Biochemist: The target is the HTH-type transcriptional repressor NsrR from Fusobacterium.

Target sequence: MRIKNEIEYVIRILLYLTKYGENRIVSSNEISDAENIPHLFSLRILKKLEKAGLVKIYKGARGGYQLTKPSEEITLRDAVETIEPVICIKDCLGNLEACNLRKGDCAVHRAFNGIQREFIRALESRNFKELAEETYHDD

Starting minibinder sequence: SRKARRRREMRELLRILQETYEIIERLARILEYVGGRPGREVADQLKDAFARHARIELRELAEIEAALRRMN

This is the structural model for those sequences.
């Protein structure tokens, strides 16, 4: 897996909606301006978030975006999966025939499987409500 | 030869370790920057998981190196 700029923007947009969009619909222009993200890129990320089921699109002159569920139900795994649907640190973890080292029957492959599980567990360990609590208004 | 195979295994392990480090470091940096204290805690969890992985790979590298020395 390669960490793309898109994953950073997904996290920043979800934090913004968590902090400032809890009880209102937020426009893409507001998100772009506040987070310094090019507007067309924000629209692309918001569309991916809608396809992942994390935001809802409201059409019309007062339209925009809102989270589909409480921020405490949205994890970092959900954010990463918006961009990378199958979280796999190394290609050979999902495909033993792609493994150049004994086709996955070795200490390296077993270590990657362990780290893969710990990586996913860490991404599930916190929700966006927790991530936002200390980011914007405390000292 | 067996030496050549062992050397390729060693290079592959080093490449994999470096790529894994880069993935974890970039995500940890994002979380440290945007996620407050909870984000820093997840970043620490990611780094700790990598440290455990690296120890396993470093032990494997040491075993390959020792085997190569015995072949001389």
């Amino acid at each position: 897996m390669r960490i793309k700029n898109e994953i950073e923007y997904v996290i920043r947009i979800l934090l913004y909606l968590t902090k400032y969009g809890e009880n209102r619909i937020v426009s893409s222009n507001e998100i772009s301006d506040a987070e310094n993200i090019p507007h067309l890129f924000s629209l692309r990320i918001l569309k991916k978030l809608e396809k992942a089921g994390l935001v809802k699109i409201y059409k019309g002159a007062r339209g925009g975006y809102q989270l589909t569920k409480p921020s405490e139900e949205i994890t970092l795994r959900d954010a990463v999966e918006t961009i990378e649907p199958v979280i796999c640190i190394k290609d050979c973890l999902g495909n033993l025939e792609a493994c150049n080292l004994r086709k996955g029957d070795c200490a390296v492959h077993r270590a990657f499987n362990g780290i893969q599980r710990e990586f996913i567990r860490a991404l599930e360990s916190r929700n966006f409500k927790e991530l936002a609590e200390e980011t914007y208004h405390d000292d | 030869s067996r030496k050549a195979r062992r050397r390729r295994e060693m290079r592959e392990l080093l490449r994999i370790l470096q790529e894994t480090y880069e993935i974890i470091e970039r995500l940890a940096r994002i979380l440290e920057y945007v996620g407050g204290r909870p984000g820093r805690e997840v970043a620490d969890q990611l780094k700790d998981a990598f440290a455990r992985h690296a120890r396993i790979e470093l032990r494997e590298l040491a075993e390959i190196e020792a085997a190569l020395r015995r072949m001389n």

All structures and binding effects discussed here are predicted, not measured.

In the first trial, how does the binder mutation G35L change affinity for the target?

Structural biologist: It is predicted to raise it greatly. G35, on the binder's first helix, only grazes target L131 and T135. Leucine reaches target I11, L15, L76 and L131, probably filling a hydrophobic space that glycine leaves empty. This variant becomes the incumbent, the best design so far and the base for further mutations.

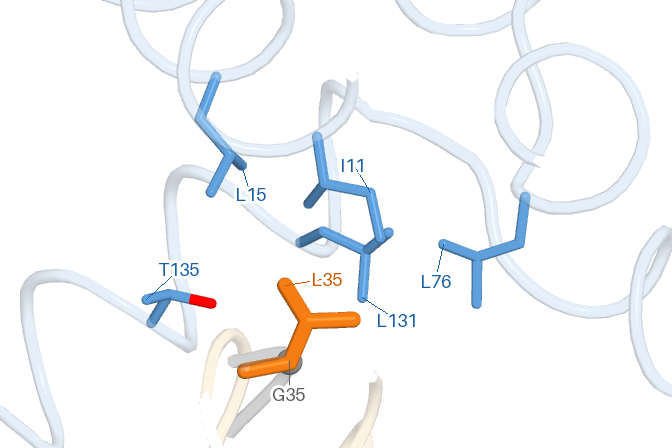
G35L is shown beside target I11, L15, L76 and L131, with the old residue gray, the new one orange and target residues blue. In every panel, a dashed line is a polar contact in that particular model; the discussion ignores those that don't recur across predictions.

Biochemist: Is the E57I variant worse at binding than the incumbent?

Structural biologist: No, it is predicted to be far better. On the second helix, E57 lies against target A107 and A111, whereas isoleucine meets V108, A111 and F112. That nonpolar patch presumably suits a hydrocarbon better than a carboxylate, which is costly to take out of water. E57I is carried forward with G35L.

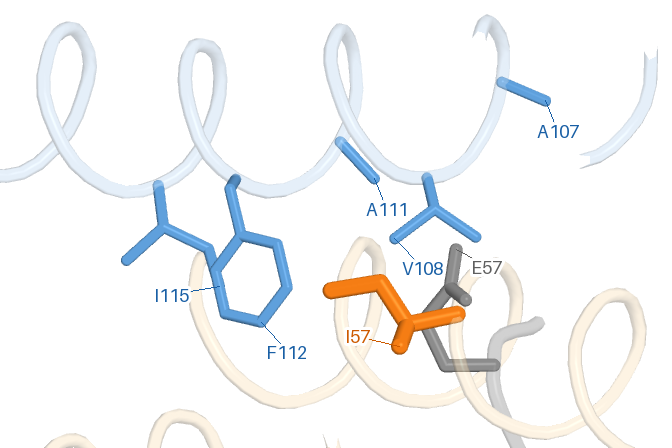
E57I is shown with target A107, V108, A111 and F112.

Biochemist: Is I23R an upgrade for binding?

Structural biologist: No, it is a sideways move in the predictions. The incumbent's I23, on the first helix, has no lasting target contact. Arginine hydrogen-bonds to the backbone of target P85, but that may only repay the cost of shedding water and restraining a flexible side chain. The incumbent stays.

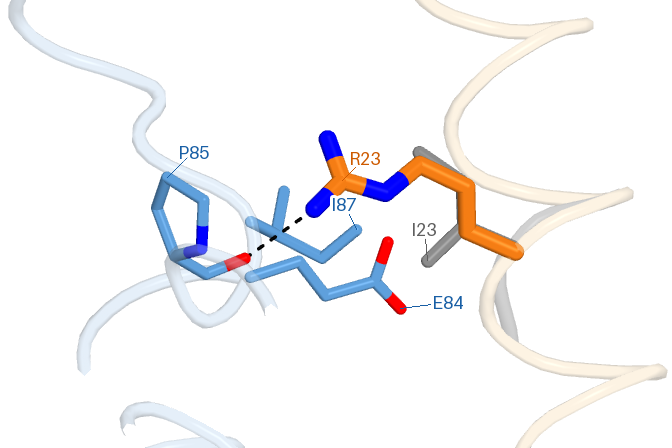
I23R is shown with target E84, P85 and I87.

Biochemist: Can R6F, I16L, L27S and V42A together be regarded as beneficial?

Structural biologist: No, the set is predicted to be highly detrimental. Binder position 6 trades a salt bridge with target D105 for packing against E97 and L101. L16 keeps target F112 while shifting from C92 to L93. S27 meets target F119 instead of V80 and L123, and A42 loses valine's contacts with target L76, A122 and R126. Shrinking two hydrophobic side chains is a plausible cause, though the trial isolates neither.

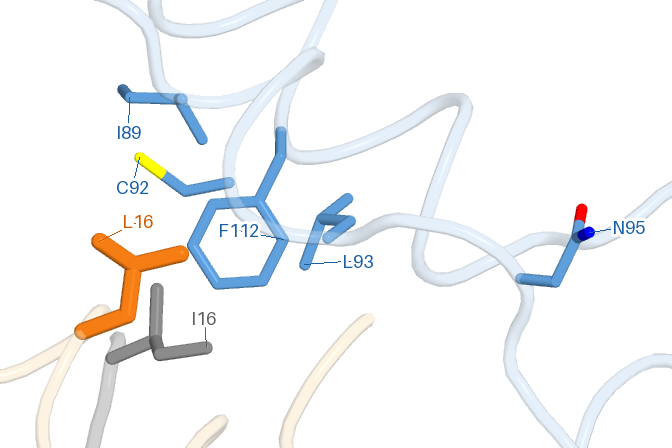
I16L is shown with target C92, L93 and F112.

Biochemist: How does L46N change affinity?

Structural biologist: It is expected to lower it sharply. L46, on the second helix, rests against target F119 and A122. The variant cannot be placed reliably on the target, so its contacts are unknown. My inference is that a polar amide is a poor substitute for leucine on this hydrophobic surface.

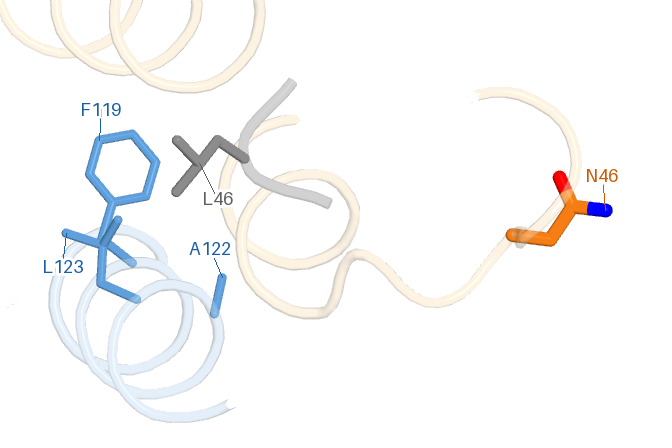
L46N is laid onto the earlier design's pose, beside target F119, A122 and L123.

Biochemist: Does a variant with V34F, P38K, L46Y and H53Y bind worse than the incumbent?

Structural biologist: Yes, far worse, by prediction. F34 keeps target E8 but exchanges I11 for R12, and K38 keeps target E134 but loses L131. Y46 retains leucine's partners. Y53 still lies on target A111, G114 and I115 but lacks histidine's hydrogen bond to E118, and binder R52 loses its salt bridge to that same glutamate. Both polar and nonpolar losses may contribute.

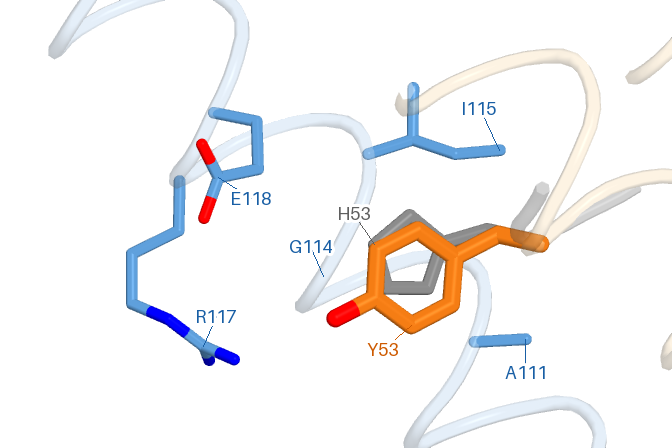
H53Y is shown with target A111, G114, I115 and E118.

Biochemist: Is the combination of T20Y, V42W, Q45Y and L46Y an upgrade?

Structural biologist: No, it is a large predicted downgrade. T20 only brushes target I115, while Y20 packs against I89, I115, Q116 and F119 and hydrogen-bonds to Q116. W42 gains a hydrogen bond to the backbone of target A122 but loses L76. Y45 leaves target A122, Y46 loses target F119, and binder L35 slips off target I11. So many large rings may prevent the helices from seating closely.

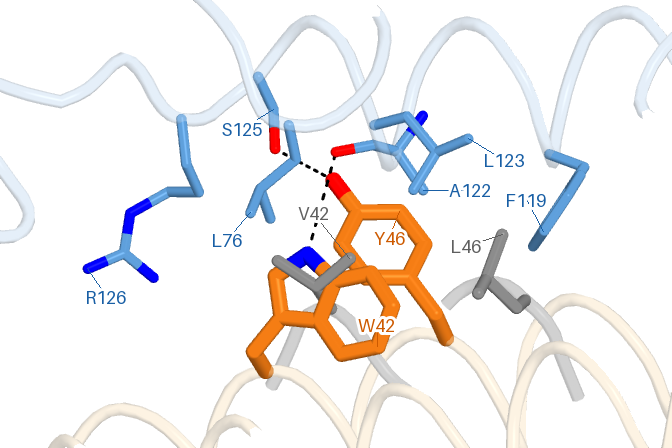
V42W and L46Y are shown with target L76, F119, A122 and R126.

Biochemist: Can E41A be considered beneficial for engaging the target?

Structural biologist: No, it is computed to be inconsequential. E41, on the second helix, forms a salt bridge with target R126, and alanine makes no persistent contact. Water competes well for charged groups, which may be why this pair is dispensable. The incumbent keeps E41.

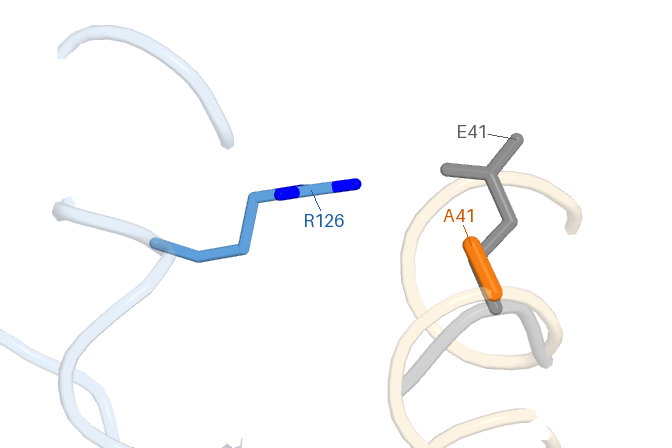
E41A is shown with target R126.

Biochemist: What do A49Y, H53M, I57L and E60S together do to affinity?

Structural biologist: They lower predicted affinity greatly. All lie on the second helix. Y49 touches target E118, as alanine does. M53 keeps target I115 but loses A111, G114 and the hydrogen bond to E118. L57 holds only target F112, giving up V108 and A111. S60 merely skims target V108, where glutamate packs against both it and A107. Contact thins along this stretch, but no single mutation can be blamed.

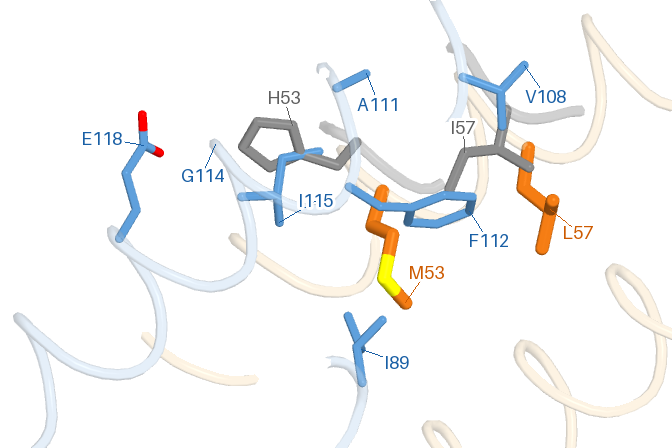
H53M and I57L are shown with target V108, A111, F112, I115 and E118.

Biochemist: Is the I16K variant a worse binder than the incumbent?

Structural biologist: No, it is modelled as equivalent. On the first helix, lysine preserves isoleucine's packing against target C92 and F112 and adds a hydrogen bond to the C92 backbone, while binder L13 loses target L96. Lysine's hydrocarbon stem can apparently stand in here, but the mutation is not kept.

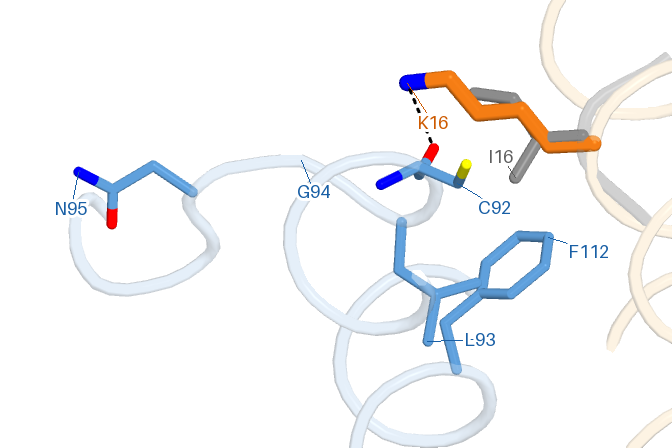
I16K is shown with target C92, L93 and F112.

Biochemist: Do R6I, L13I, I23R and I24M amount to an upgrade?

Structural biologist: Yes, these first-helix mutations are a predicted upgrade. I6 gives up the salt bridge with target D105 to pack against E97, A98 and L101. Nearby, binder R2 gains a salt bridge with target E97, and binder E9 a hydrogen bond to its backbone. I13 adds target F112 to L96 and V108. R23, replacing an unengaged isoleucine, pairs with target E84 and hydrogen-bonds to the P85 backbone, while M24 keeps target F119.

I23R alone is neutral, so the gain probably needs at least one of the others. All four enter the incumbent.

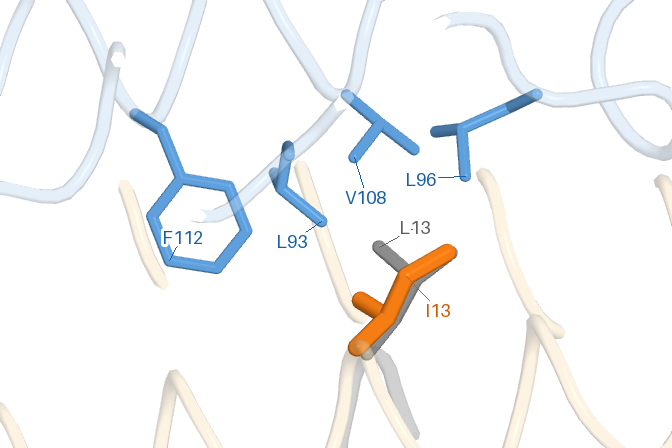
L13I is shown with target L93, L96, V108 and F112.

Biochemist: Can A49N be regarded as beneficial?

Structural biologist: No, its predicted effect is negligible. A49, on the second helix, touches target E118 and F119. Asparagine adds a hydrogen bond to that glutamate but loses the phenylalanine, perhaps an even exchange. Alanine stays.

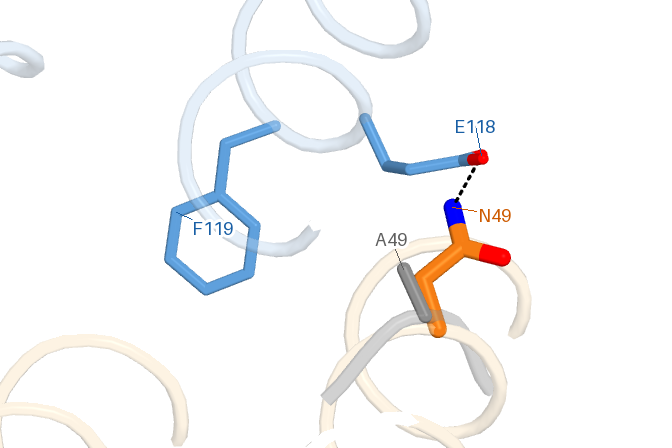
A49N is shown with target E118 and F119.

Biochemist: How does affinity respond to R2Y, L17W, L27T and I64D together?

Structural biologist: It is predicted to fall. Y2 loses the salt bridge with target E97, and neighbouring I6 comes away from target E97, A98 and L101. W17 stays on target F112. T27 scarcely reaches target V80, whereas leucine packs against V80 and L123. D64 replaces packing against target A98 and R102 with a salt bridge to R102. The lost nonpolar contact may outweigh the new charge pairing.

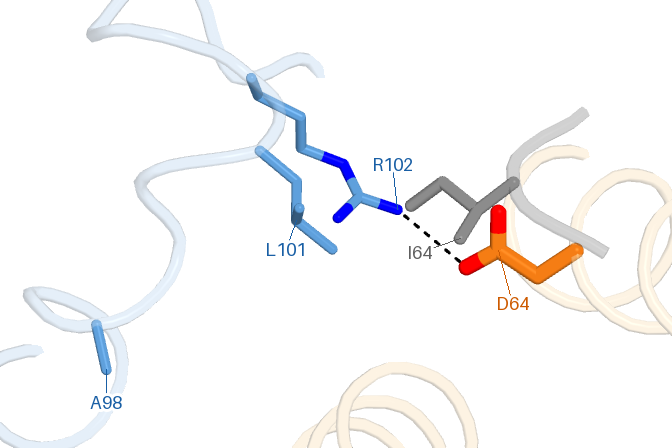
I64D is shown with target A98, L101 and R102.

Biochemist: Is the R2W variant worse at binding?

Structural biologist: No, it is expected to be equivalent. Near the binder's amino terminus, tryptophan swaps arginine's salt bridge with target E97 for packing against L101, which binder A67 stops touching. These changes seem to balance, and the incumbent stands.

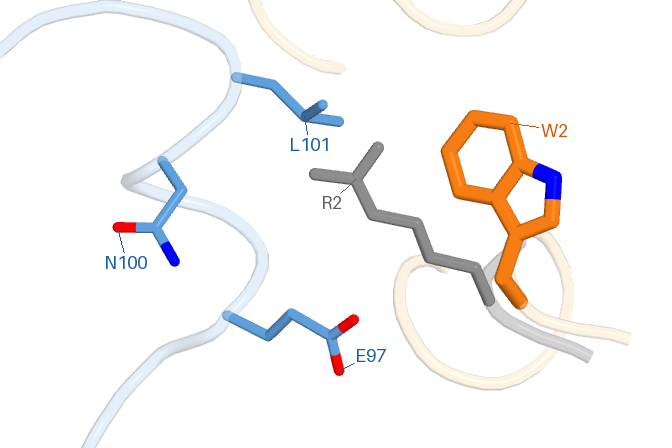
R2W is shown with target E97, N100 and L101.

Biochemist: Is T20I an upgrade over the incumbent?

Structural biologist: No, it is a predicted sideways move. On the first helix, T20 sits loosely by target I87, I89, I115 and F119, while isoleucine packs against I87, I89, F112 and F119. The contacts do not explain why the closer fit brings no gain. Threonine remains.

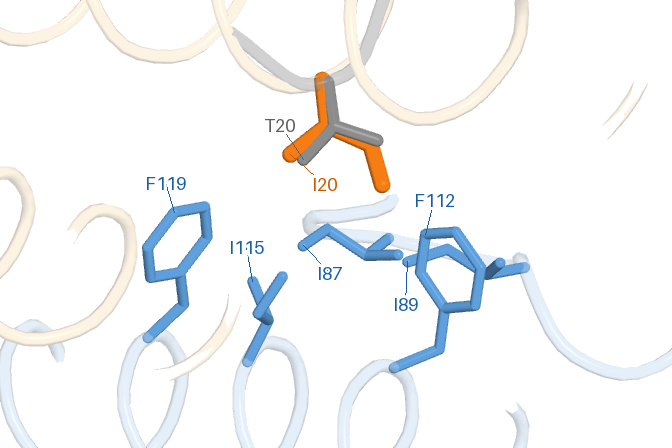
T20I is shown with target I87, I89, F112 and F119.

Biochemist: Does I57L benefit engagement of the target?

Structural biologist: No, it makes little computed difference and is not kept. Leucine retains target A111 and F112 and adds V108, while binder I56 loses target A111 and binder E60 loses target V108. The patch seems to accept either aliphatic shape.

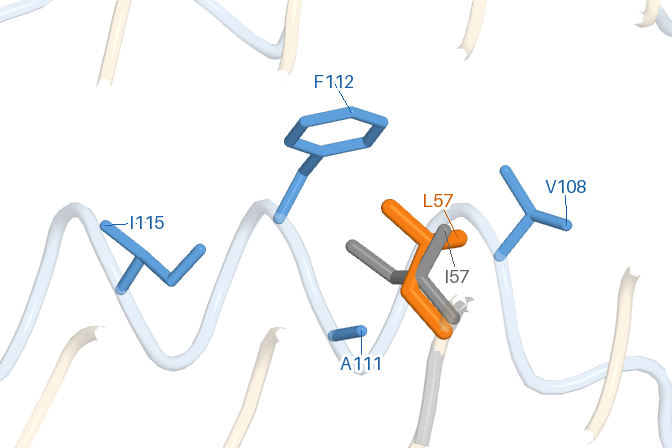
I57L is shown with target V108, A111 and F112.

Biochemist: How does I30N change affinity?

Structural biologist: Predicted affinity stays about the same. I30, on the first helix, lies against target N5, I7 and E8, and asparagine holds none of them. However, binder L27 picks up target I7 and binder V34 picks up target R12, which may compensate. The incumbent is unchanged.

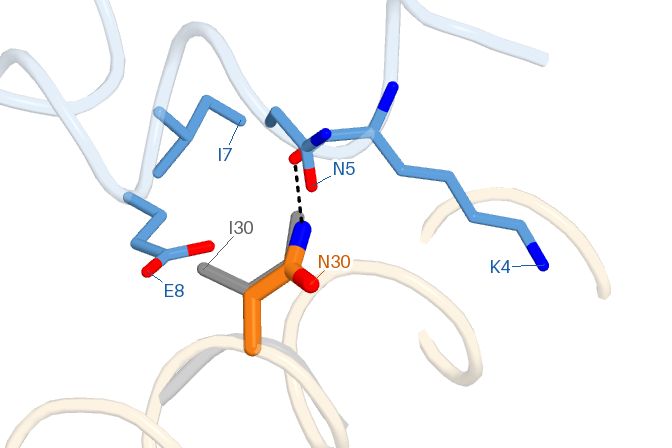
I30N is shown with target N5, I7 and E8.

Biochemist: Is V42W on its own worse for binding?

Structural biologist: Yes, it is predicted to be far worse. V42, on the second helix, fits against target L76 and A122. Tryptophan touches target L76, R126 and L131, but binder L35 loses target I11 and L76, and binder E41 loses its salt bridge. Since E41A suggests that bridge is dispensable, crowding of L35 is the likelier cause.

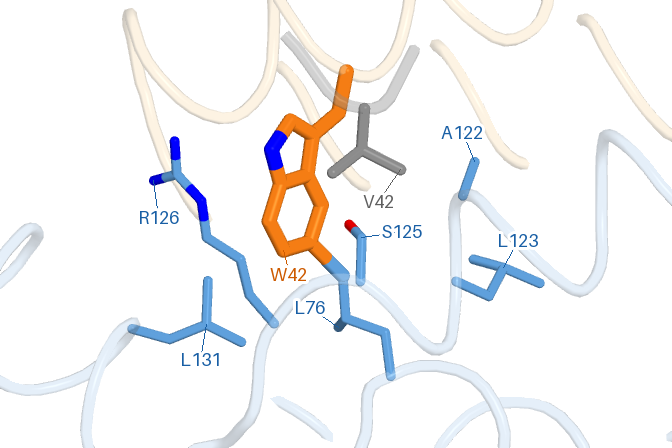
V42W is shown with target L76, A122, R126 and L131.

Biochemist: Are L35V, F50M, H53V and E60W together an upgrade?

Structural biologist: No, they are a steep downgrade in the predictions. V35 keeps target L131 but loses I11, L76 and T135. M50 only grazes target I115 and F119, where phenylalanine packs. V53 loses target G114 and the hydrogen bond to E118. W60 gives up target A107 and the R102 salt bridge while reaching A98 and C99. Shortening residue 35 may undo part of the G35L gain, although its share is not isolated.

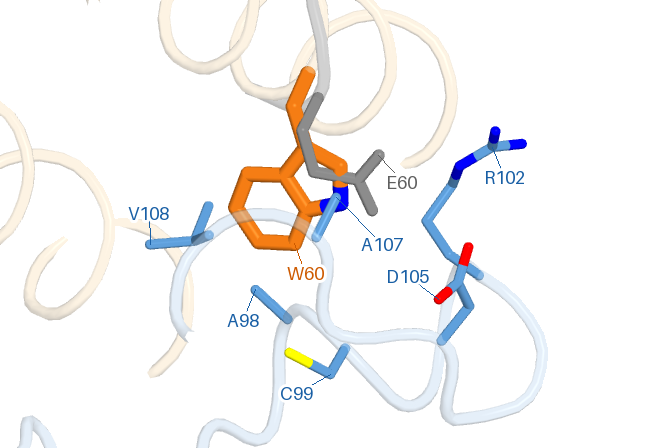
E60W is shown with target A98, C99, R102 and V108.

Biochemist: Which design ranks best overall?

Structural biologist: The one carrying R6I, L13I, I23R, I24M, G35L and E57I. It is predicted to bind far better than the start, with a confidently modelled interface.

Its sequence is: SRKARIRREMREILRILQETYERMERLARILEYVLGRPGREVADQLKDAFARHARIILRELAEIEAALRRMN

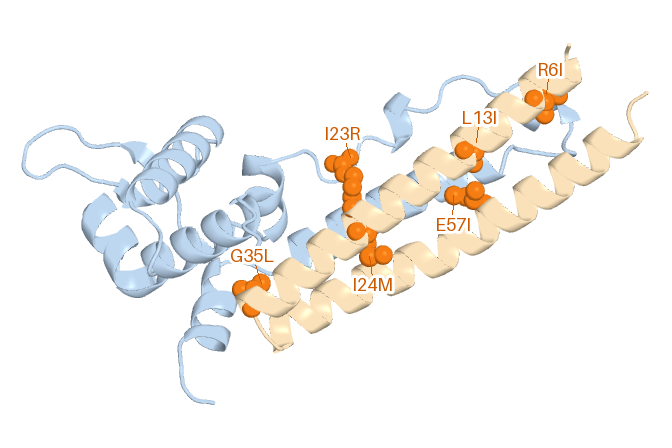
The whole complex shows the target in pale blue, the binder in pale orange and side chains that differ from the start as orange spheres.

Biochemist: What does this target want from a binder?

Structural biologist: The predictions favor well-sized aliphatic side chains at two sites above all: leucine at binder position 35, among target I11, L76 and L131, and isoleucine or leucine at 57, against target A111 and F112. Between them, they favor a compact valine at 42 and leucine at 46, the latter facing target F119.

Evidence from grouped mutations is less direct, but it supports keeping binder L27 and F50 for hydrophobic packing and H53 for its hydrogen bond to target E118. Binder I6, I13, R23 and M24 are favored as a set. Positions 2, 16, 20, 30, 41 and 49 each tolerate a single substitution, and gaining or losing a lone polar contact there matters little.

The predictions argue against glycine at 35, glutamate at 57, asparagine at 46 and tryptophan at 42. They favor covering the target's hydrophobic patches without crowding the neighbouring side chains.